Mutating a nanobody against an integrating conjugative element protein

The target was an integrating conjugative element protein: MNRRRWVTLCICLWWTVGALGAPSQLPDPRALTWALPVHSTRLSPGAVSPRTLKLPGFTPLFLVGHDAASLEWLAKHAQTLQDLGASGLAVEVADAPALRRIQAAAPGLDIWPVSGDDIAERLELEHYPVLITPTGLEQ

The starting binder, a nanobody numbered sequentially along its chain, was: QWQLVESGGGLVQAGGSLRLSCTASGFTISNYVLGWYRQTAGNEREWVAFILPSPVPIYADSVKGRFTISRDNAKNTVYLQMNSLKPEDTAVYYCAARRPGQYTTSWGQGTPVTVSS

Predicted structure:
């Protein structure tokens, strides 16, 4: 019996025991490095003009990439975003080091490596960084 | 008592559909990240789908286009609609909840799903 079969059997037994004591946590967004790379074909770095929105019940959401402007914006607004209870999408991120740099700019915020194409289509967004609130877009 | 209660699991033929539900009691889900994990025999545990309070859904590549996560805050419930099921989707499915920016997570006991070929 080769070592690959042994490793598979151990993984199976370990997972069976783990199922009885399965973890009590959702994945940490910092641990989602296997979801990389993330690309958003509808979005690019750039200026965002303020615009009024009507999204009652929408929890504030921000979009950032791995570009220097996004990192500077995120560091500048981190406290405001945290006070709003905002969640973030890292919408253009090539690898784990880039994701860590984004997350390190605002360590108190959840920033998920997720394509922004769906929200960009729905809200006719073209650029990041941007904060989306129930009442509008802010950069 | 704070609880998450899962339902909707079972046995289904390949190509079929199931809808999993997870109802919270003792807290209101409005500001929580909600999601589903699964654990398959012989494979590593994986997350399946999450839904943010802004209800942005996030899917694992293996289920994107086939599974849909949704939330109904008025019913305090999160759903996982599973379509085009494959034998590879056989797993115990766990519901989970946590507040954004916190590490404390609450989750249910799991509901088994078996997809026969």

All structures and effects were computed rather than measured, with each outcome resting on a model's assessment of the predicted interface.

The first trial, P100A and G101N in the binder's CDR3 loop, was predicted to improve binding. Asn101 kept the glycine's backbone hydrogen bond to target Asp110, added bonds to the backbone of Ala86 and Asp110, and rested against Leu109. Ala100, like the proline, only grazed the target, so the new amide was the likelier cause, though it was not tested alone. This variant became the reference, the design to be mutated and compared against next.

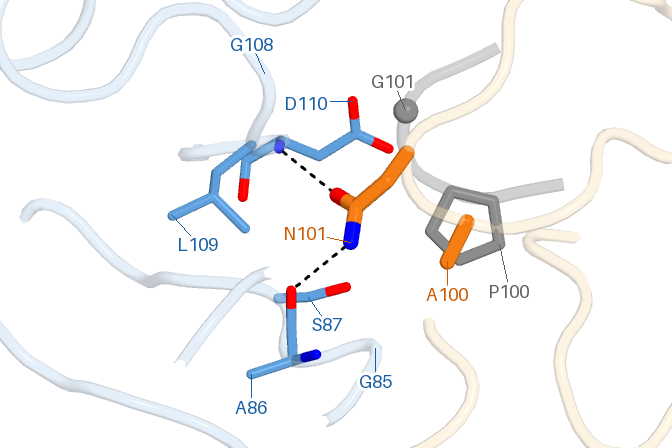
G101N and P100A, with old side chains in gray and new ones in orange, beside target Ala86, Leu109 and Asp110 in blue. Here and below, any dashes link polar atoms that lie close in one sampled model; the discussion ignores those that don't recur across predictions.

L52I in CDR2 and T105I in CDR3 improved predicted binding further and were carried forward. Position 52 still touched target Trp112, and position 105 target Leu26. The isoleucines may have fitted these nonpolar partners better, but the binder also shifted: its Ser54 gained a hydrogen bond to the backbone of target Pro60, while its Asn101 lost the one to Ala86.

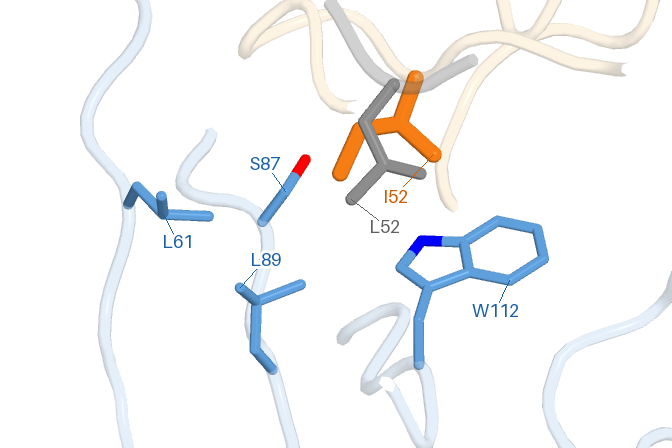
L52I among target Leu61, Ser87, Leu89 and Trp112.

Three CDR2 mutations, F50V, I52P and S54P, were predicted to impair binding severely. Phe50 had spanned target Pro27 and Trp112, whereas the smaller valine reached only Pro27. Proline, which cannot donate a hydrogen bond, lost the bonds of Ser54 to the target backbone at Thr59 and Pro60. Either loss could have mattered.

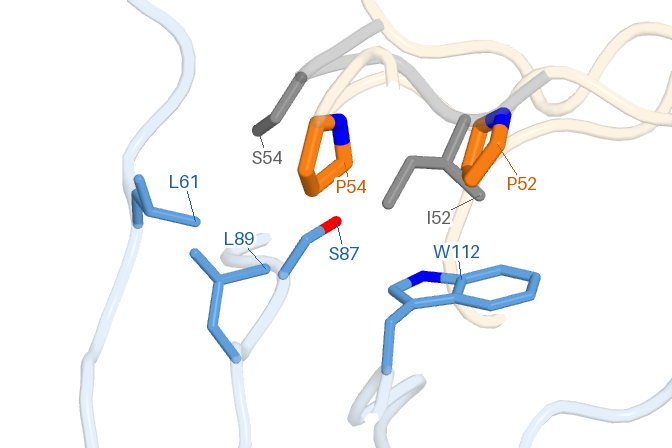
S54P and I52P near target Leu61, Ser87 and Trp112, with the old binder laid onto the new pose.

Combining V33W, S54F and R98K greatly impaired predicted binding. In the reference, Val33 had touched target Trp112, Ser54 had bonded to the target backbone, and Arg98 had formed a salt bridge with target Asp110. The variant could not be placed reliably, so crowding by the two new aromatic side chains remained a conjecture.

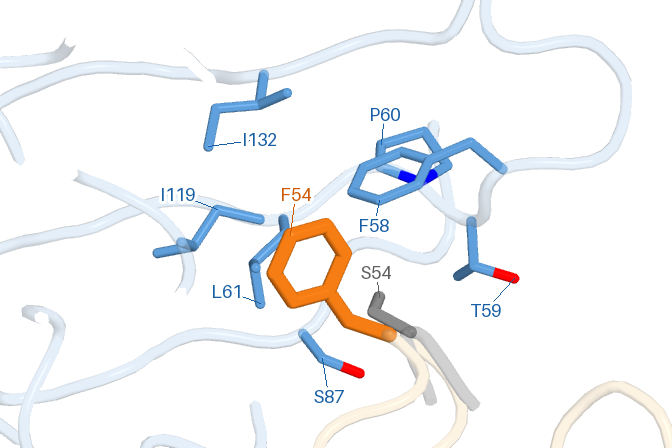
S54F laid onto the earlier pose, near target Phe58, Thr59, Pro60 and Leu61.

F50M, I52S and R98H were also predicted to impair binding sharply, and left the binder's position uncertain. Phe50 and Ile52 had both lain against target Trp112. Replacing them may have loosened that nonpolar cluster, while histidine, short and mostly neutral, was probably a poor substitute for arginine opposite target Asp110.

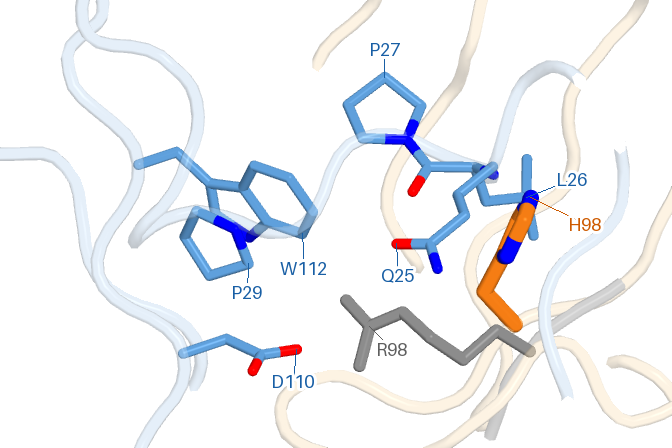
R98H laid onto the earlier pose, near target Pro27, Asp110 and Trp112.

With S54A and Y103P, predicted binding was essentially unchanged, and the reference stood. Ala54 still touched target Thr59 and Leu61 without the serine's hydrogen bonds, and Pro103 gave up the tyrosine's contacts with target Asp28 and Arg30. Unless opposing effects cancelled, those interactions contributed little.

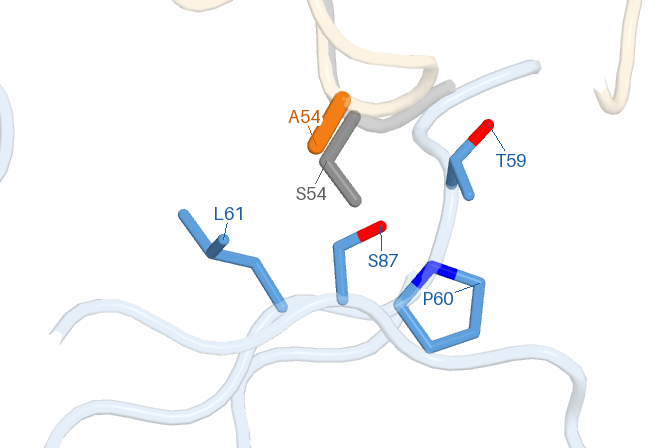
S54A beside target Thr59, Pro60 and Leu61.

The next trial joined Y103P to Q102R and T104D and was predicted to improve binding. None of the three new residues held a steady contact with the target, and those of Tyr103 were again lost. The binder shifted, bringing its Val33 against target Pro27, but the contacts did not clearly explain the gain. All three mutations entered the reference.

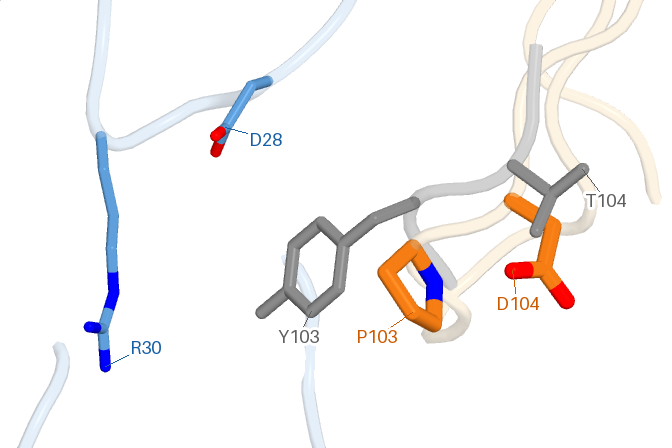
Y103P and T104D with target Asp28 and Arg30.

P53S, S54T and R98I brought a large predicted impairment. Ile98 found nonpolar contacts with target Pro29 and Trp112 but could replace neither the salt bridge to Asp110 nor the arginine's hydrogen bond to the Pro27 backbone. Ser53 bonded to target Ser87 where the proline had engaged Thr59, and Thr54 lost the bond to Pro60. The missing charge was a plausible cause, though not an isolated one.

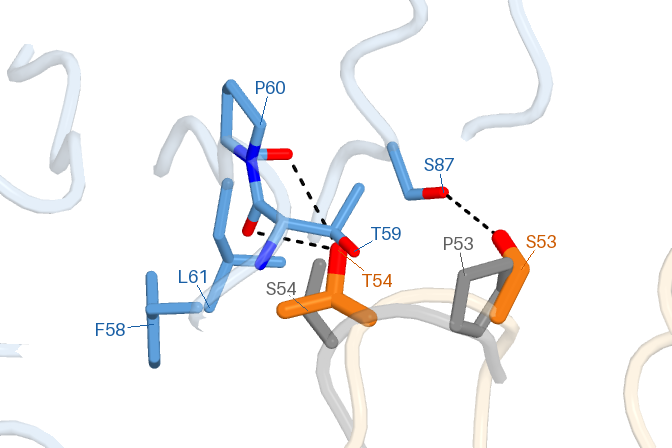
S54T and P53S near target Phe58, Thr59, Leu61 and Ser87.

P55G, V56I and I58F, all in CDR2, were predicted to impair binding. Ile56 settled against target Leu89, which the valine had only brushed, but Phe58 touched just Trp112 where the isoleucine had also reached Val114. Position 55 made no lasting contact before or after, and binder Ser54 lost its hydrogen bond to target Thr59.

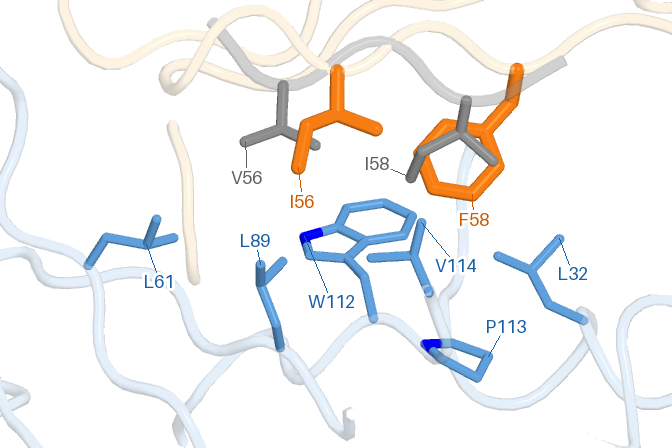
I58F and V56I near target Leu89, Trp112 and Val114.

Tried without P55G, V56I and I58F still impaired predicted binding, so the glycine was not needed for a loss. Locally the fit looked sound, with Ile56 on target Leu61 and Leu89 and Phe58 on Trp112 and Val114. However, binder Ser54 no longer lay against Thr59, and Arg98 lost its hydrogen bond to Pro27, suggesting that the added bulk displaced other parts of the interface.

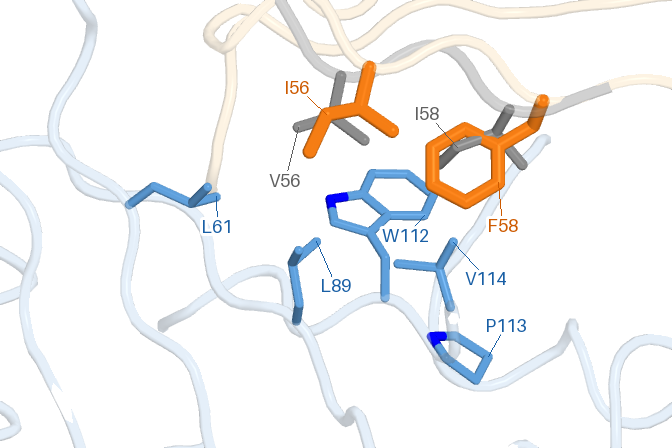
I58F and V56I with target Leu61, Leu89, Trp112 and Val114.

For I52V, I58L and R98H, the prediction was severely impaired binding. No dependable arrangement of the complex emerged. The first two mutations reshaped side chains that had touched target Trp112, while the third again removed the arginine paired with Asp110, which was chemically the largest change.

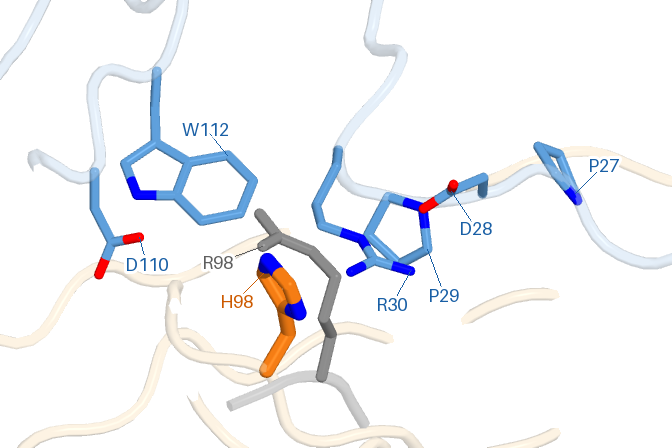
R98H near target Pro27, Pro29, Asp110 and Trp112.

V33K with S54M was predicted to impair binding greatly, and the new contacts could not be established. Val33 had sat against target Pro27 and Trp112, a nonpolar setting unlikely to welcome a charged lysine. Methionine may also have been too long for the serine's place beside the target backbone.

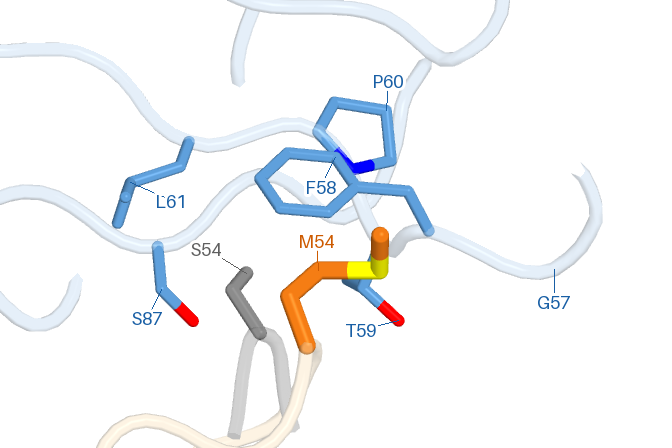
S54M laid onto the earlier pose, beside target Phe58, Thr59, Pro60 and Leu61.

A trial of S54A, N101G and I105Y impaired predicted binding. Returning to glycine removed the asparagine's side-chain hydrogen bonds and its contact with target Leu109, while Ala54 lost the serine's bonds but touched Phe58 and Leu61. Tyr105 reached target Pro27 as well as Leu26. Read alongside the first trial, this suggested that Asn101 was useful.

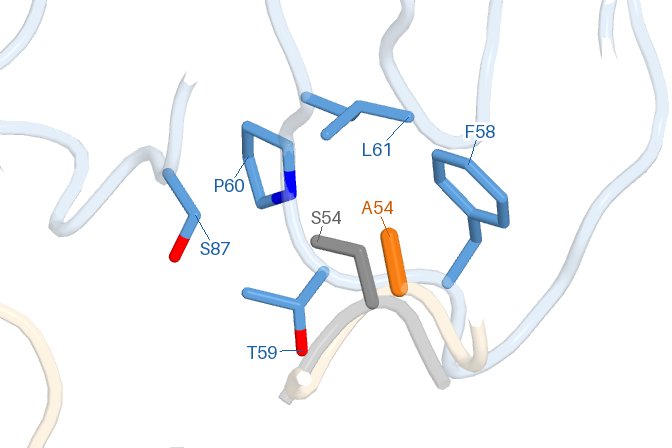
S54A near target Phe58, Thr59 and Leu61.

Together, I52M, S54L and N101Y were predicted to impair binding heavily. Each enlarged or lengthened a side chain already touching the target, and the last two removed polar groups that had bonded to its backbone. Crowding was plausible, but the modelled complex was too uncertain to show it.

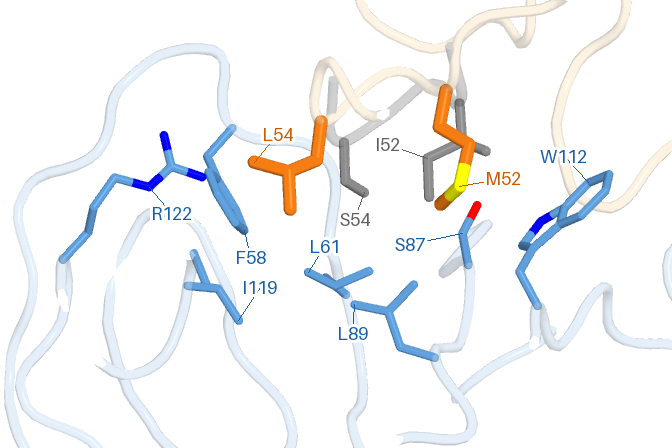
S54L and I52M among target Phe58, Leu61, Leu89 and Trp112.

Shortening two side chains, by I58V and R98T, also impaired predicted binding by a wide margin. Val58 kept target Val114 but lost Trp112, and Thr98 merely skimmed Trp112, with no salt bridge to Asp110. Binder Val33 and Phe50 slipped off target Pro27, and binder Tyr37 off Leu26, so the disturbance seemed to spread beyond the mutated sites.

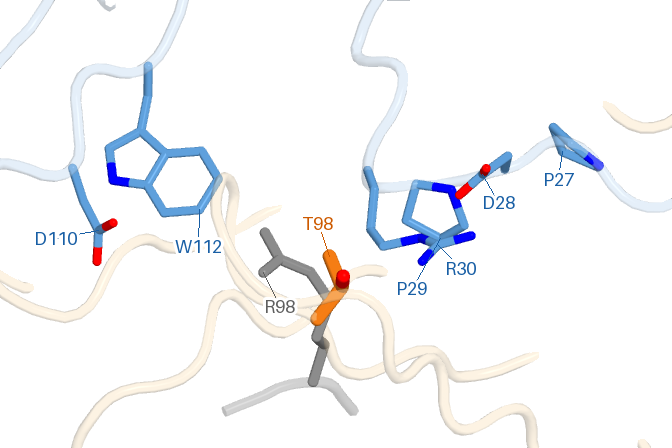
R98T near target Pro27, Asp110 and Trp112.

S54A combined with V56I and I58F was predicted to improve binding, and all three were kept. Ala54 touched target Leu61, Ile56 lay on Leu89 and Val114, and Phe58 on Val114. Binder Asn31 gained a hydrogen bond to the backbone of target Gly85, while Arg98 let go of Pro27. Because V56I and I58F alone had fared worse against the same reference, S54A made the difference in this setting, although its earlier combinations had brought no gain. Releasing the serine's hydrogen bonds may have let the binder move to accommodate the larger pair.

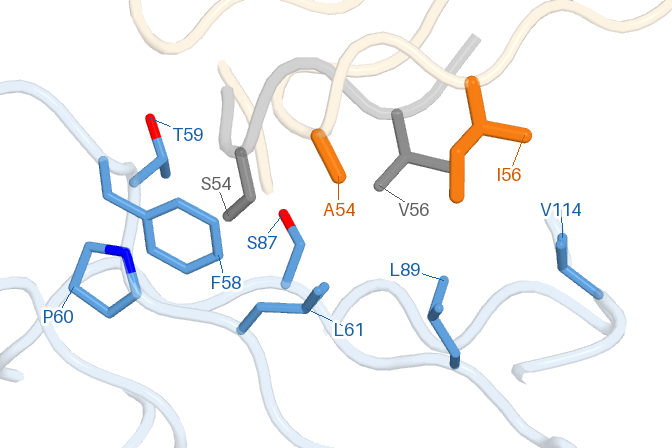
S54A and V56I near target Thr59, Leu61, Leu89 and Val114.

That variant was the best overall, with a confidently modelled interface and predicted binding far better than at the start. It carried L52I, S54A, V56I, I58F, P100A, G101N, Q102R, Y103P, T104D and T105I.

Its sequence was: QWQLVESGGGLVQAGGSLRLSCTASGFTISNYVLGWYRQTAGNEREWVAFIIPAPIPFYADSVKGRFTISRDNAKNTVYLQMNSLKPEDTAVYYCAARRANRPDISWGQGTPVTVSS

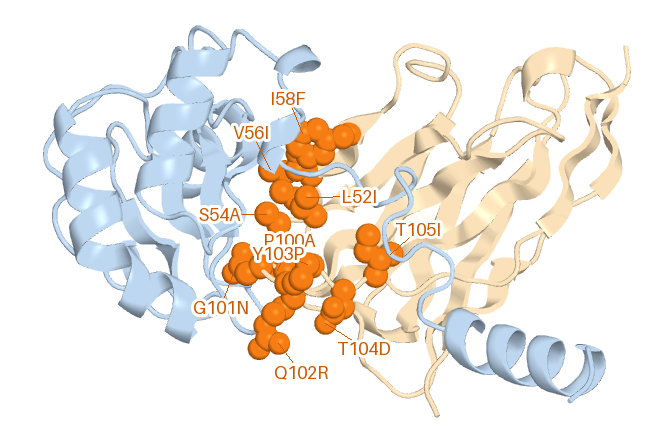
The whole final complex, with the target in pale blue, the binder in pale orange and side chains that differ from the start as orange spheres.

The predictions favored a largely nonpolar binding face with a few polar anchors. Binder Val33, Phe50 and Ile52 gathered around target Trp112, while the framework's Tyr37, Trp47 and Trp107 covered the target stretch from Ser24 to Pro27, with Tyr37 bonding to its backbone. In CDR3, the preferred anchors were arginine at 98, to pair with target Asp110, and asparagine at 101, to bond to the target backbone. Along target Leu61, Leu89 and Val114, the larger Ile56 and Phe58 were favored only with a small alanine at 54.

The predictions disfavored every variant that replaced binder Arg98, Asn101 or Phe50, put tryptophan or lysine at 33, or put anything larger than serine at 54. Those mutations always came with others, so they marked changes to avoid without establishing the cost of each.